Designing a nanobody against a HicB family antitoxin

The target is a bacterial antitoxin of the HicB family, one half of a toxin-antitoxin system.

Target sequence: MDVHKYTYQTAWSDEDQEFVATVTEFPSLSWLAPDRAQAEAGLLDLVAEVVEDMTQAGETVPEPLGLRRFSGKFNVRTSPSLHRMLAIEAQSEGVSLNTLVNQKLAAR

The binding site spans a helix bearing acidic and hydrophobic side chains, a serine-containing loop and the neighbouring strands. The binder is a nanobody, a single antibody domain with three binding loops called CDR1, CDR2 and CDR3.

Starting nanobody: QLQLVESGGGLVQAGGSMRLSCAASGSIRAEGMGWHRQAPGKQRELVAAILHRRIKYDDSVKGRFTISRDNTKNTVYLQMNSLKVEDTAVYYCARGDFSRSGDVYWGQGTQVTVSS

In silico complex, binder last:
Amino acid sequence: MDVHKYTYQTAWSDEDQEFVATVTEFPSLSWLAPDRAQAEAGLLDLVAEVVEDMTQAGETVPEPLGLRRFSGKFNVRTSPSLHRMLAIEAQSEGVSLNTLVNQKLAAR
Amino acid sequence: QLQLVESGGGLVQAGGSMRLSCAASGSIRAEGMGWHRQAPGKQRELVAAILHRRIKYDDSVKGRFTISRDNTKNTVYLQMNSLKVEDTAVYYCARGDFSRSGDVYWGQGTQVTVSS
């Protein structure tokens, strides 16, 4: 497993007076250091140790988000009233329900 | 649903020792685990936390308490030595220490009472 393919973030924390490195696929892992590069290096070493330990124990290791395949298809359960409102709006705008929903999700 | 069950608490004389255990219902290998305590009329406070080789202690227990973990048993331990009356509290096992996501899961707690 190449741990460099995971999704990392580093930011300054005024509360901790240090840089905080985090990794999306392992929400409980972080590494703090006064220097940004040290925080990043420390987290990479920690993730590598955790992945090796999980592998040796036969546990499932999270797949890097950047390697995951996403079909673009998913199901949503919603209220009948919201469904009706979206259907009516889509018809009035001359678009499919799917198109309207995508437009609203992209606008945030 | 993740569950944490603490055990090992009770009554102990000052200067004595006690070991707390926390059994998790699932793997703790990628988890920051810890112990917190709450004395009567006080806020819950961190005692010790462990995330792989990284360990943190509150200053009041440093040198007296040792946190450890057994990943094969999904269990976290708190060895408490040289106990003082002020260590009297309900001790809670926690999952999510060191986490920046803010999701913390708690056990039900175990009472530790230190008598003079």

All structures and binding outcomes here come from computation rather than measurement. Residues are numbered sequentially along each chain, not by an antibody scheme.

At the start, the nanobody's Arg29 forms salt bridges with target Asp53 and Glu59, while its Leu51 and His52 lie against the helix. Its Glu31 hydrogen-bonds to target Ser28, and its Arg100 pairs with target Asp16. Each round mutates the nanobody and compares the result with the baseline, the best design so far.

Problem 1. What follows from mutating glutamate 31 to glutamine in CDR1, leucine 51 to isoleucine in CDR2 and serine 99 to threonine in CDR3?

Solution. The variant is predicted to bind more weakly, so the baseline stays. Beforehand, Glu31 hydrogen-bonds to target Ser28, Leu51 rests on target Leu29 and Leu46, and Ser99 only grazes the site. The variant cannot be placed reliably on the target, and this round alone cannot assign blame.

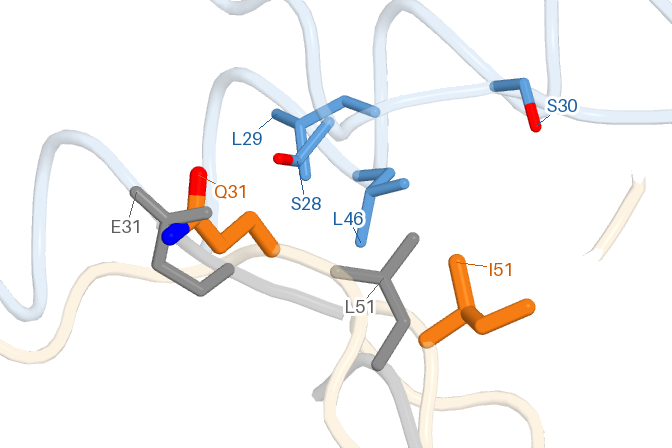
Leucine 51 to isoleucine and glutamate 31 to glutamine are overlaid on the baseline pose, with old side chains gray, new ones orange and target Ser28, Leu29, Ser30 and Leu46 blue. Only one of the repeated predictions is pictured each time, with dashes for its possible hydrogen bonds; the text goes by what most predictions agree on, which may be fewer bonds.

Problem 2. What does glutamate 31 to glutamine do alone?

Solution. It is expected to hurt and is dropped. No dependable pose emerges. Glutamine keeps the length of glutamate but lacks its charge, so it may accept the hydrogen bond from target Ser28 less well.

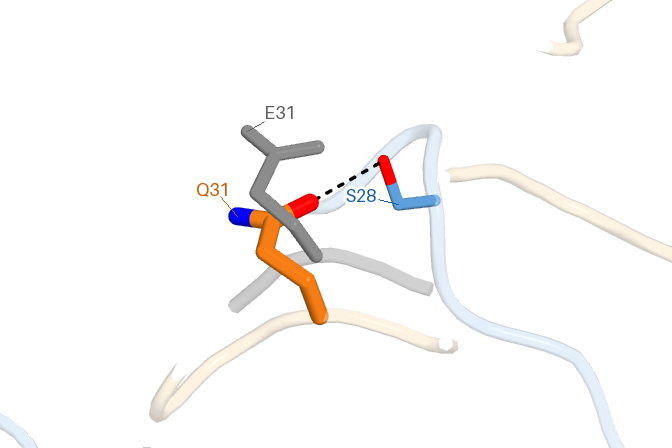
Glutamate 31 to glutamine is shown beside target Ser28.

Problem 3. How does leucine 51 to isoleucine fare alone?

Solution. This variant is predicted to bind more tightly and becomes the baseline. Ile51 keeps the contact with target Leu46 but loses target Leu29. Elsewhere, the nanobody's Ala30, Ser99 and Arg100 gain contacts with target Phe26, Leu32 and Glu15, respectively. Its Asn71 and Phe98 lose hydrogen bonds to target Asp53 and Ser30, and Arg100 loses its salt bridge.

Isoleucine is similarly hydrophobic but branches nearer the backbone, which may seat the nanobody differently. The contacts at position 51 alone do not explain the gain.

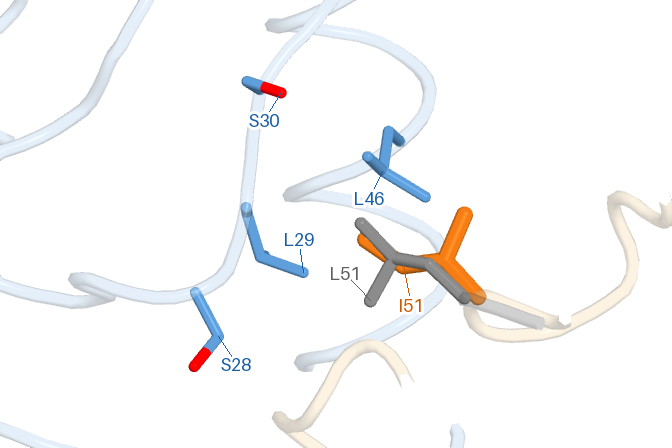
Leucine 51 to isoleucine is shown with target Ser28, Leu29, Ser30 and Leu46.

Problem 4. With Ile51 in place, what is the effect of arginine 54 to lysine in CDR2?

Solution. Predicted binding is much weaker, and the baseline keeps arginine. Arg54 lies against target Trp31, whereas the variant has no trustworthy pose. Arginine's flat guanidinium group can stack on an aromatic ring in a way that lysine's amine cannot, which may matter in this particular baseline.

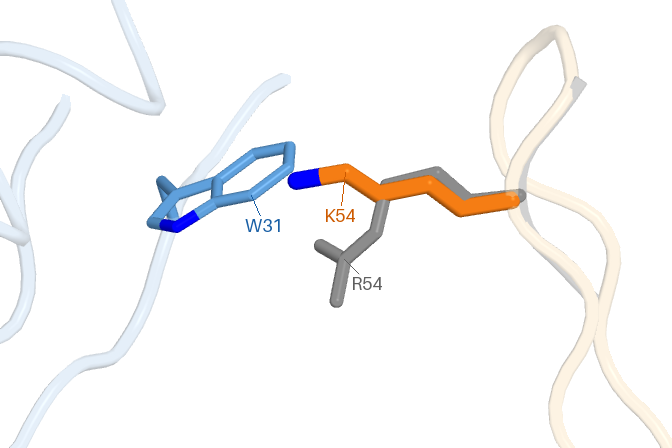
Arginine 54 to lysine is overlaid on the baseline pose beside target Trp31.

Problem 5. What if arginine 54 to lysine comes with alanine 30 to leucine in CDR1 and phenylalanine 98 to leucine in CDR3?

Solution. The combination is expected to hurt badly and is discarded. In the baseline, Ala30 sits against target Phe26 and Met54, Arg54 meets target Trp31, and Phe98 has no consistent partner. Leucine might crowd position 30, but the new contacts are uncertain, and the lysine alone already carries a large penalty.

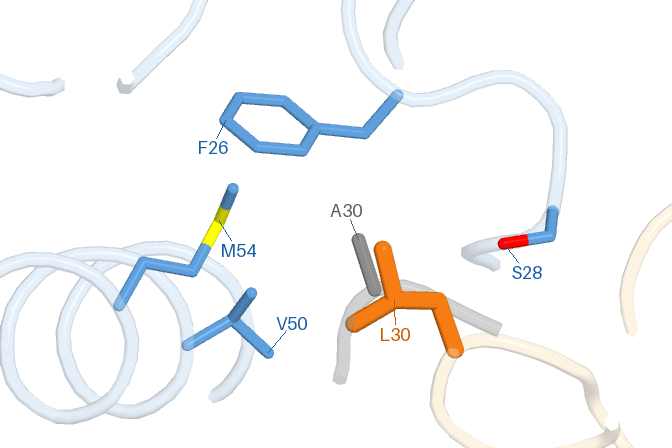
Alanine 30 to leucine is shown with target Phe26, Ser28, Val50 and Met54.

Problem 6. How does the design respond to isoleucine 51 to leucine and histidine 52 to lysine in CDR2, plus glycine 96 to histidine in CDR3?

Solution. It is predicted to bind far more weakly, so the baseline holds. The mutations undo the earlier gain beside target Leu46, remove the ring lying on target Glu49, Val50 and Asp53, and add bulk where Gly96 skims target Ser28. Lysine might seem suited to the acidic helix, but without a reliable pose or a separate test its contribution is unknown.

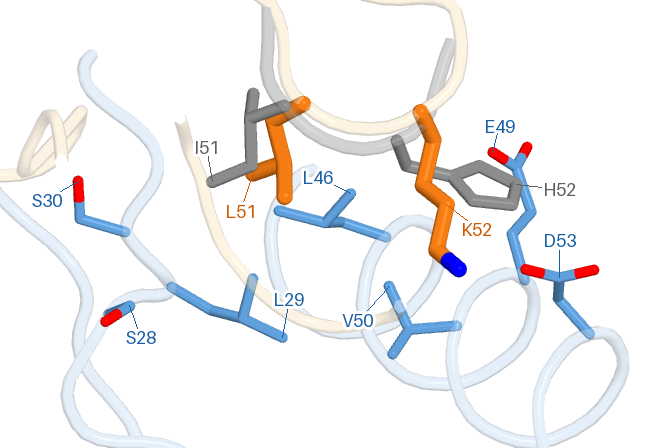
Histidine 52 to lysine and isoleucine 51 to leucine are overlaid on the baseline pose near target Leu46, Glu49, Val50 and Asp53.

Problem 7. What happens with only alanine 30 to leucine?

Solution. A large loss of binding is predicted, and alanine stays. Its methyl group touches target Phe26 and Met54. Leucine would suit those hydrophobic neighbours chemically, so the lack of a convincing pose suggests there is too little room.

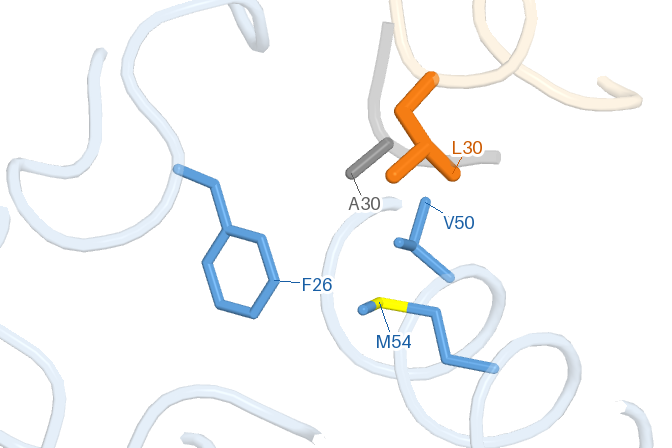
Alanine 30 to leucine is shown against target Phe26, Val50 and Met54.

Problem 8. What does glutamate 31 to glutamine do on the baseline containing Ile51?

Solution. Here it is expected to hurt greatly and is not kept. Glu31 still hydrogen-bonds to target Ser28 in this baseline, and the variant again cannot be positioned with confidence. Losses in two backgrounds strengthen the inference that the carboxylate matters.

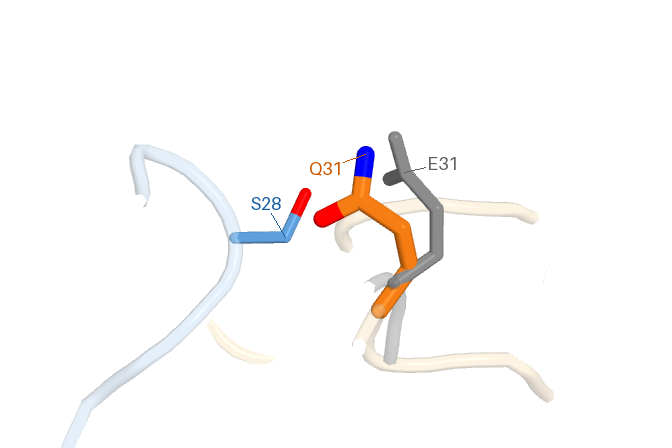
Glutamate 31 to glutamine is overlaid on the baseline pose next to target Ser28.

Problem 9. How does histidine 52 to asparagine in CDR2 turn out?

Solution. The variant is predicted to bind much more weakly, so His52 remains. Its ring lies across target Glu49, Val50 and Asp53. Asparagine can mimic some of histidine's hydrogen bonding but probably covers less of the helix, though there is no firm pose to confirm this.

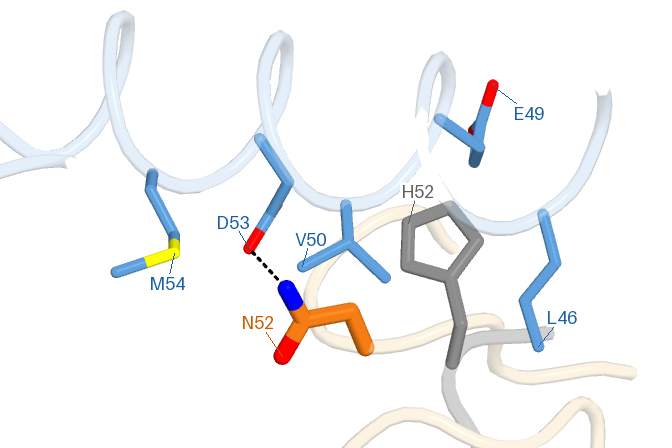
Histidine 52 to asparagine is shown with target Leu46, Glu49, Val50, Asp53 and Met54.

Problem 10. What comes of serine 27 to arginine and glutamate 31 to threonine in CDR1, with serine 99 to arginine in CDR3?

Solution. Together they are expected to hurt severely, and none is kept. In the baseline, Ser27 and Glu31 hydrogen-bond to target Glu59 and Ser28, respectively, while Ser99 touches target Leu32. The variant's placement is unresolved. Bulky arginines may fit poorly, or threonine may fall short of its partner, and this round cannot separate the two explanations.

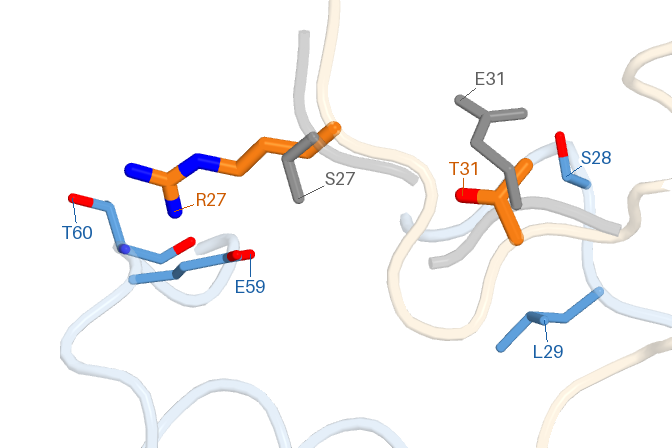
Serine 27 to arginine and glutamate 31 to threonine are overlaid on the baseline pose near target Ser28, Leu29, Glu59 and Thr60.

Problem 11. What about alanine 30 to tryptophan and glutamate 31 to asparagine in CDR1, with isoleucine 51 to threonine in CDR2?

Solution. Predicted binding falls sharply, leaving the baseline unchanged. No credible pose is found, and any of the three could be responsible. Tryptophan is far larger than the alanine beside target Phe26 and Met54, asparagine offers target Ser28 a shorter, neutral partner, and threonine brings a hydroxyl to the hydrophobic contact with target Leu46.

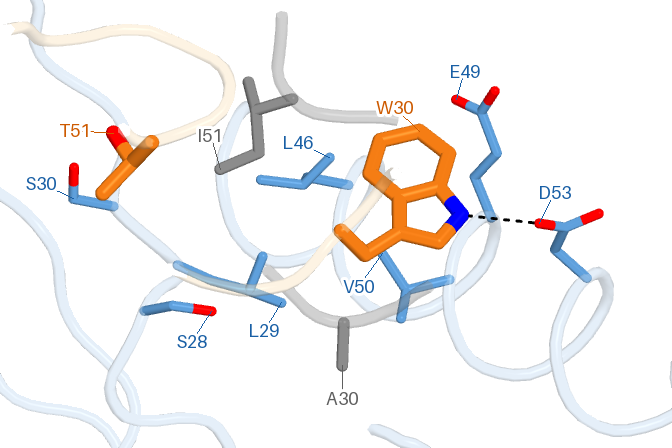
Alanine 30 to tryptophan and isoleucine 51 to threonine are shown near target Ser28, Leu29, Leu46 and Val50.

Problem 12. What is the effect of glycine 32 to threonine in CDR1?

Solution. It is expected to hurt a great deal, so glycine stays. Gly32 only brushes target Ser28, yet the variant has no reliable pose. That light contact explains little, but the loop may need glycine's small size or backbone freedom.

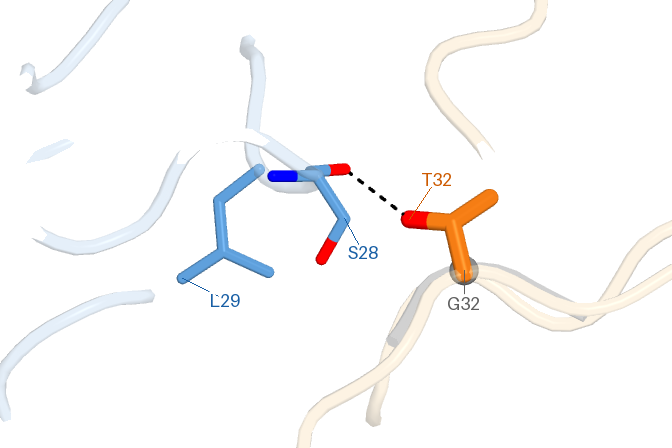
Glycine 32 to threonine is shown beside target Ser28 and Leu29.

Problem 13. How does glutamate 31 to serine in CDR1 compare with the baseline?

Solution. It is predicted to bind far more weakly and is set aside. The new contacts cannot be established. Serine can form hydrogen bonds, but it is neutral and probably too short to replace the glutamate's link to target Ser28.

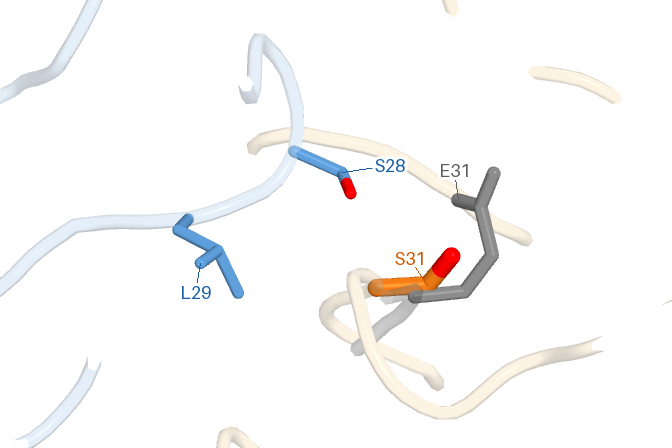
Glutamate 31 to serine is shown with target Ser28 and Leu29.

Problem 14. What does arginine 100 to aspartate do in CDR3?

Solution. This mutation is expected to hurt, and arginine is retained. Both residues touch target Glu15 and Asp16 and keep a backbone hydrogen bond to the latter. Aspartate, however, puts a negative charge close to target Asp16, so repulsion is the likely cost.

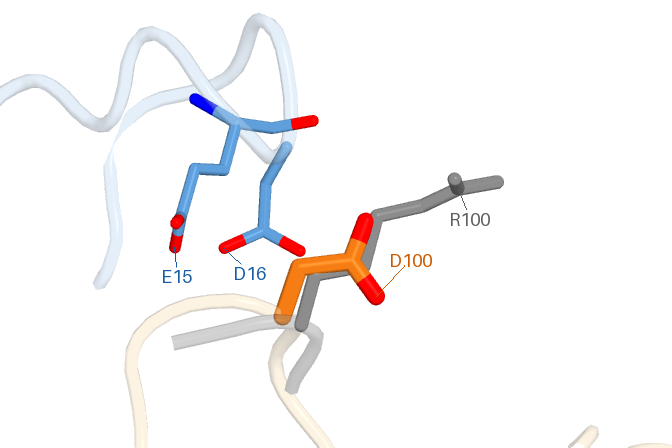
Arginine 100 to aspartate is shown beside target Glu15 and Asp16.

Problem 15. What results from arginine 54 to lysine in CDR2, with aspartate 97 to glycine and serine 99 to threonine in CDR3?

Solution. The variant is predicted to bind far more tightly, and all three mutations enter the baseline. The old Asp97 touches target Ser28 and hydrogen-bonds to target Ser30, whereas Gly97 makes a backbone-to-backbone hydrogen bond with target Ser28. Thr99 keeps the contact with target Leu32 and adds target Val20, plausibly through its extra methyl group. Lys54 rests on target Trp31, as arginine does.

Elsewhere, target Ser28 gains a backbone hydrogen bond from the nanobody's Gly32 and a contact with its Arg95, while nanobody Arg29 settles against target Asp53. Removing the aspartate side chain may let the loops approach more closely, but no single mutation can take the credit. Since Lys54 alone is expected to hurt badly, its effect appears to depend on the accompanying mutations.

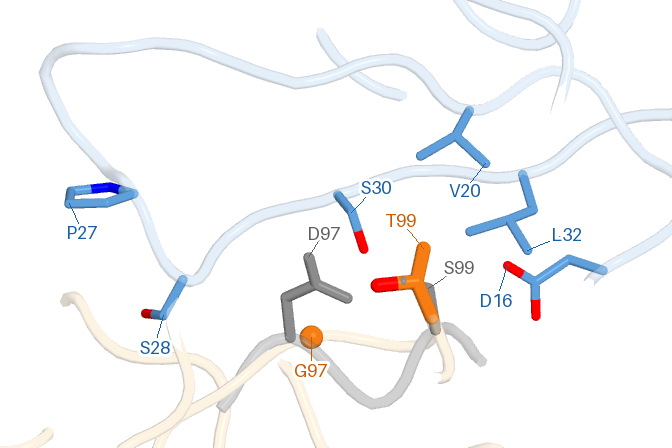
Serine 99 to threonine and aspartate 97 to glycine are shown near target Val20, Ser28, Ser30 and Leu32.

Problem 16. On this baseline, what follows from alanine 30 to leucine and glycine 32 to alanine in CDR1, with phenylalanine 98 to leucine in CDR3?

Solution. Much weaker binding is predicted, and the baseline stands. There, Ala30 meets target Phe26 and Met54, and Gly32 bonds through its backbone to target Ser28. Phe98 now lies against target Trp31 and has a backbone hydrogen bond to target Ser30. The variant gives no dependable pose. Crowding in CDR1 would fit rounds 7 and 12, and losing the aromatic ring may add to the cost.

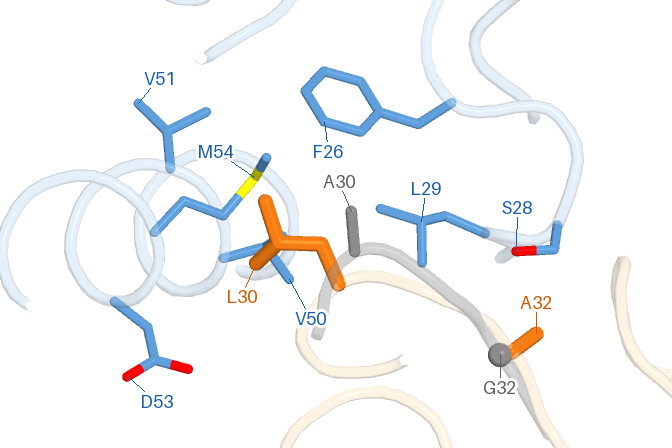
Alanine 30 to leucine and glycine 32 to alanine are overlaid on the baseline pose near target Phe26, Ser28, Leu29 and Met54.

The best design overall carries leucine 51 to isoleucine, arginine 54 to lysine, aspartate 97 to glycine and serine 99 to threonine. It is predicted to bind far more tightly than the start, with moderate confidence in the modelled interface.

Final nanobody: QLQLVESGGGLVQAGGSMRLSCAASGSIRAEGMGWHRQAPGKQRELVAAIIHRKIKYDDSVKGRFTISRDNTKNTVYLQMNSLKVEDTAVYYCARGGFTRSGDVYWGQGTQVTVSS

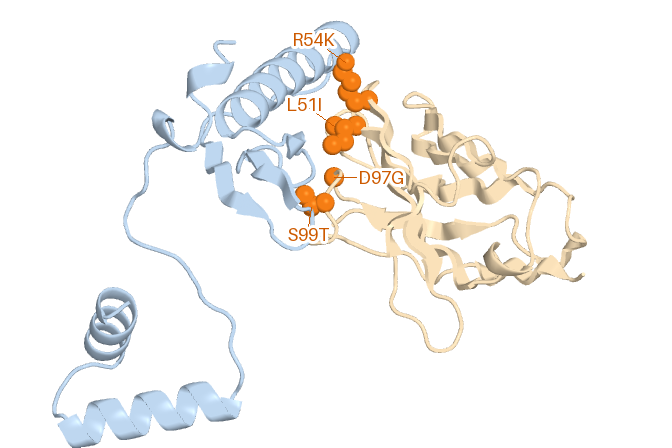
The whole final complex is shown with the target pale blue, the nanobody pale orange and the side chains that differ from the start as orange spheres.

Around the target's helix, the predictions favor a binder with hydrophobic Ile51 on target Leu46, the His52 ring across target Glu49, Val50 and Asp53, and a small Ala30 against target Phe26 and Met54. The binder's Arg29 pairs with target Asp53 and Glu59, and its Ser27 hydrogen-bonds to the latter, though neither position is tested alone.

At target Ser28, they favor the binder's long, acidic Glu31, with glycines at 32 and 97 making backbone hydrogen bonds. Along the strands, the favored combination puts the binder's Lys54 and Phe98 on target Trp31 and its Thr99 on target Val20 and Leu32. Lys54, Gly97 and Thr99 are supported only as a set.

The predictions argue against bulk at binder positions 30 and 32, neutral replacements for Glu31, loss of the His52 ring, Lys54 on its own, and a negative charge at position 100 beside target Glu15 and Asp16.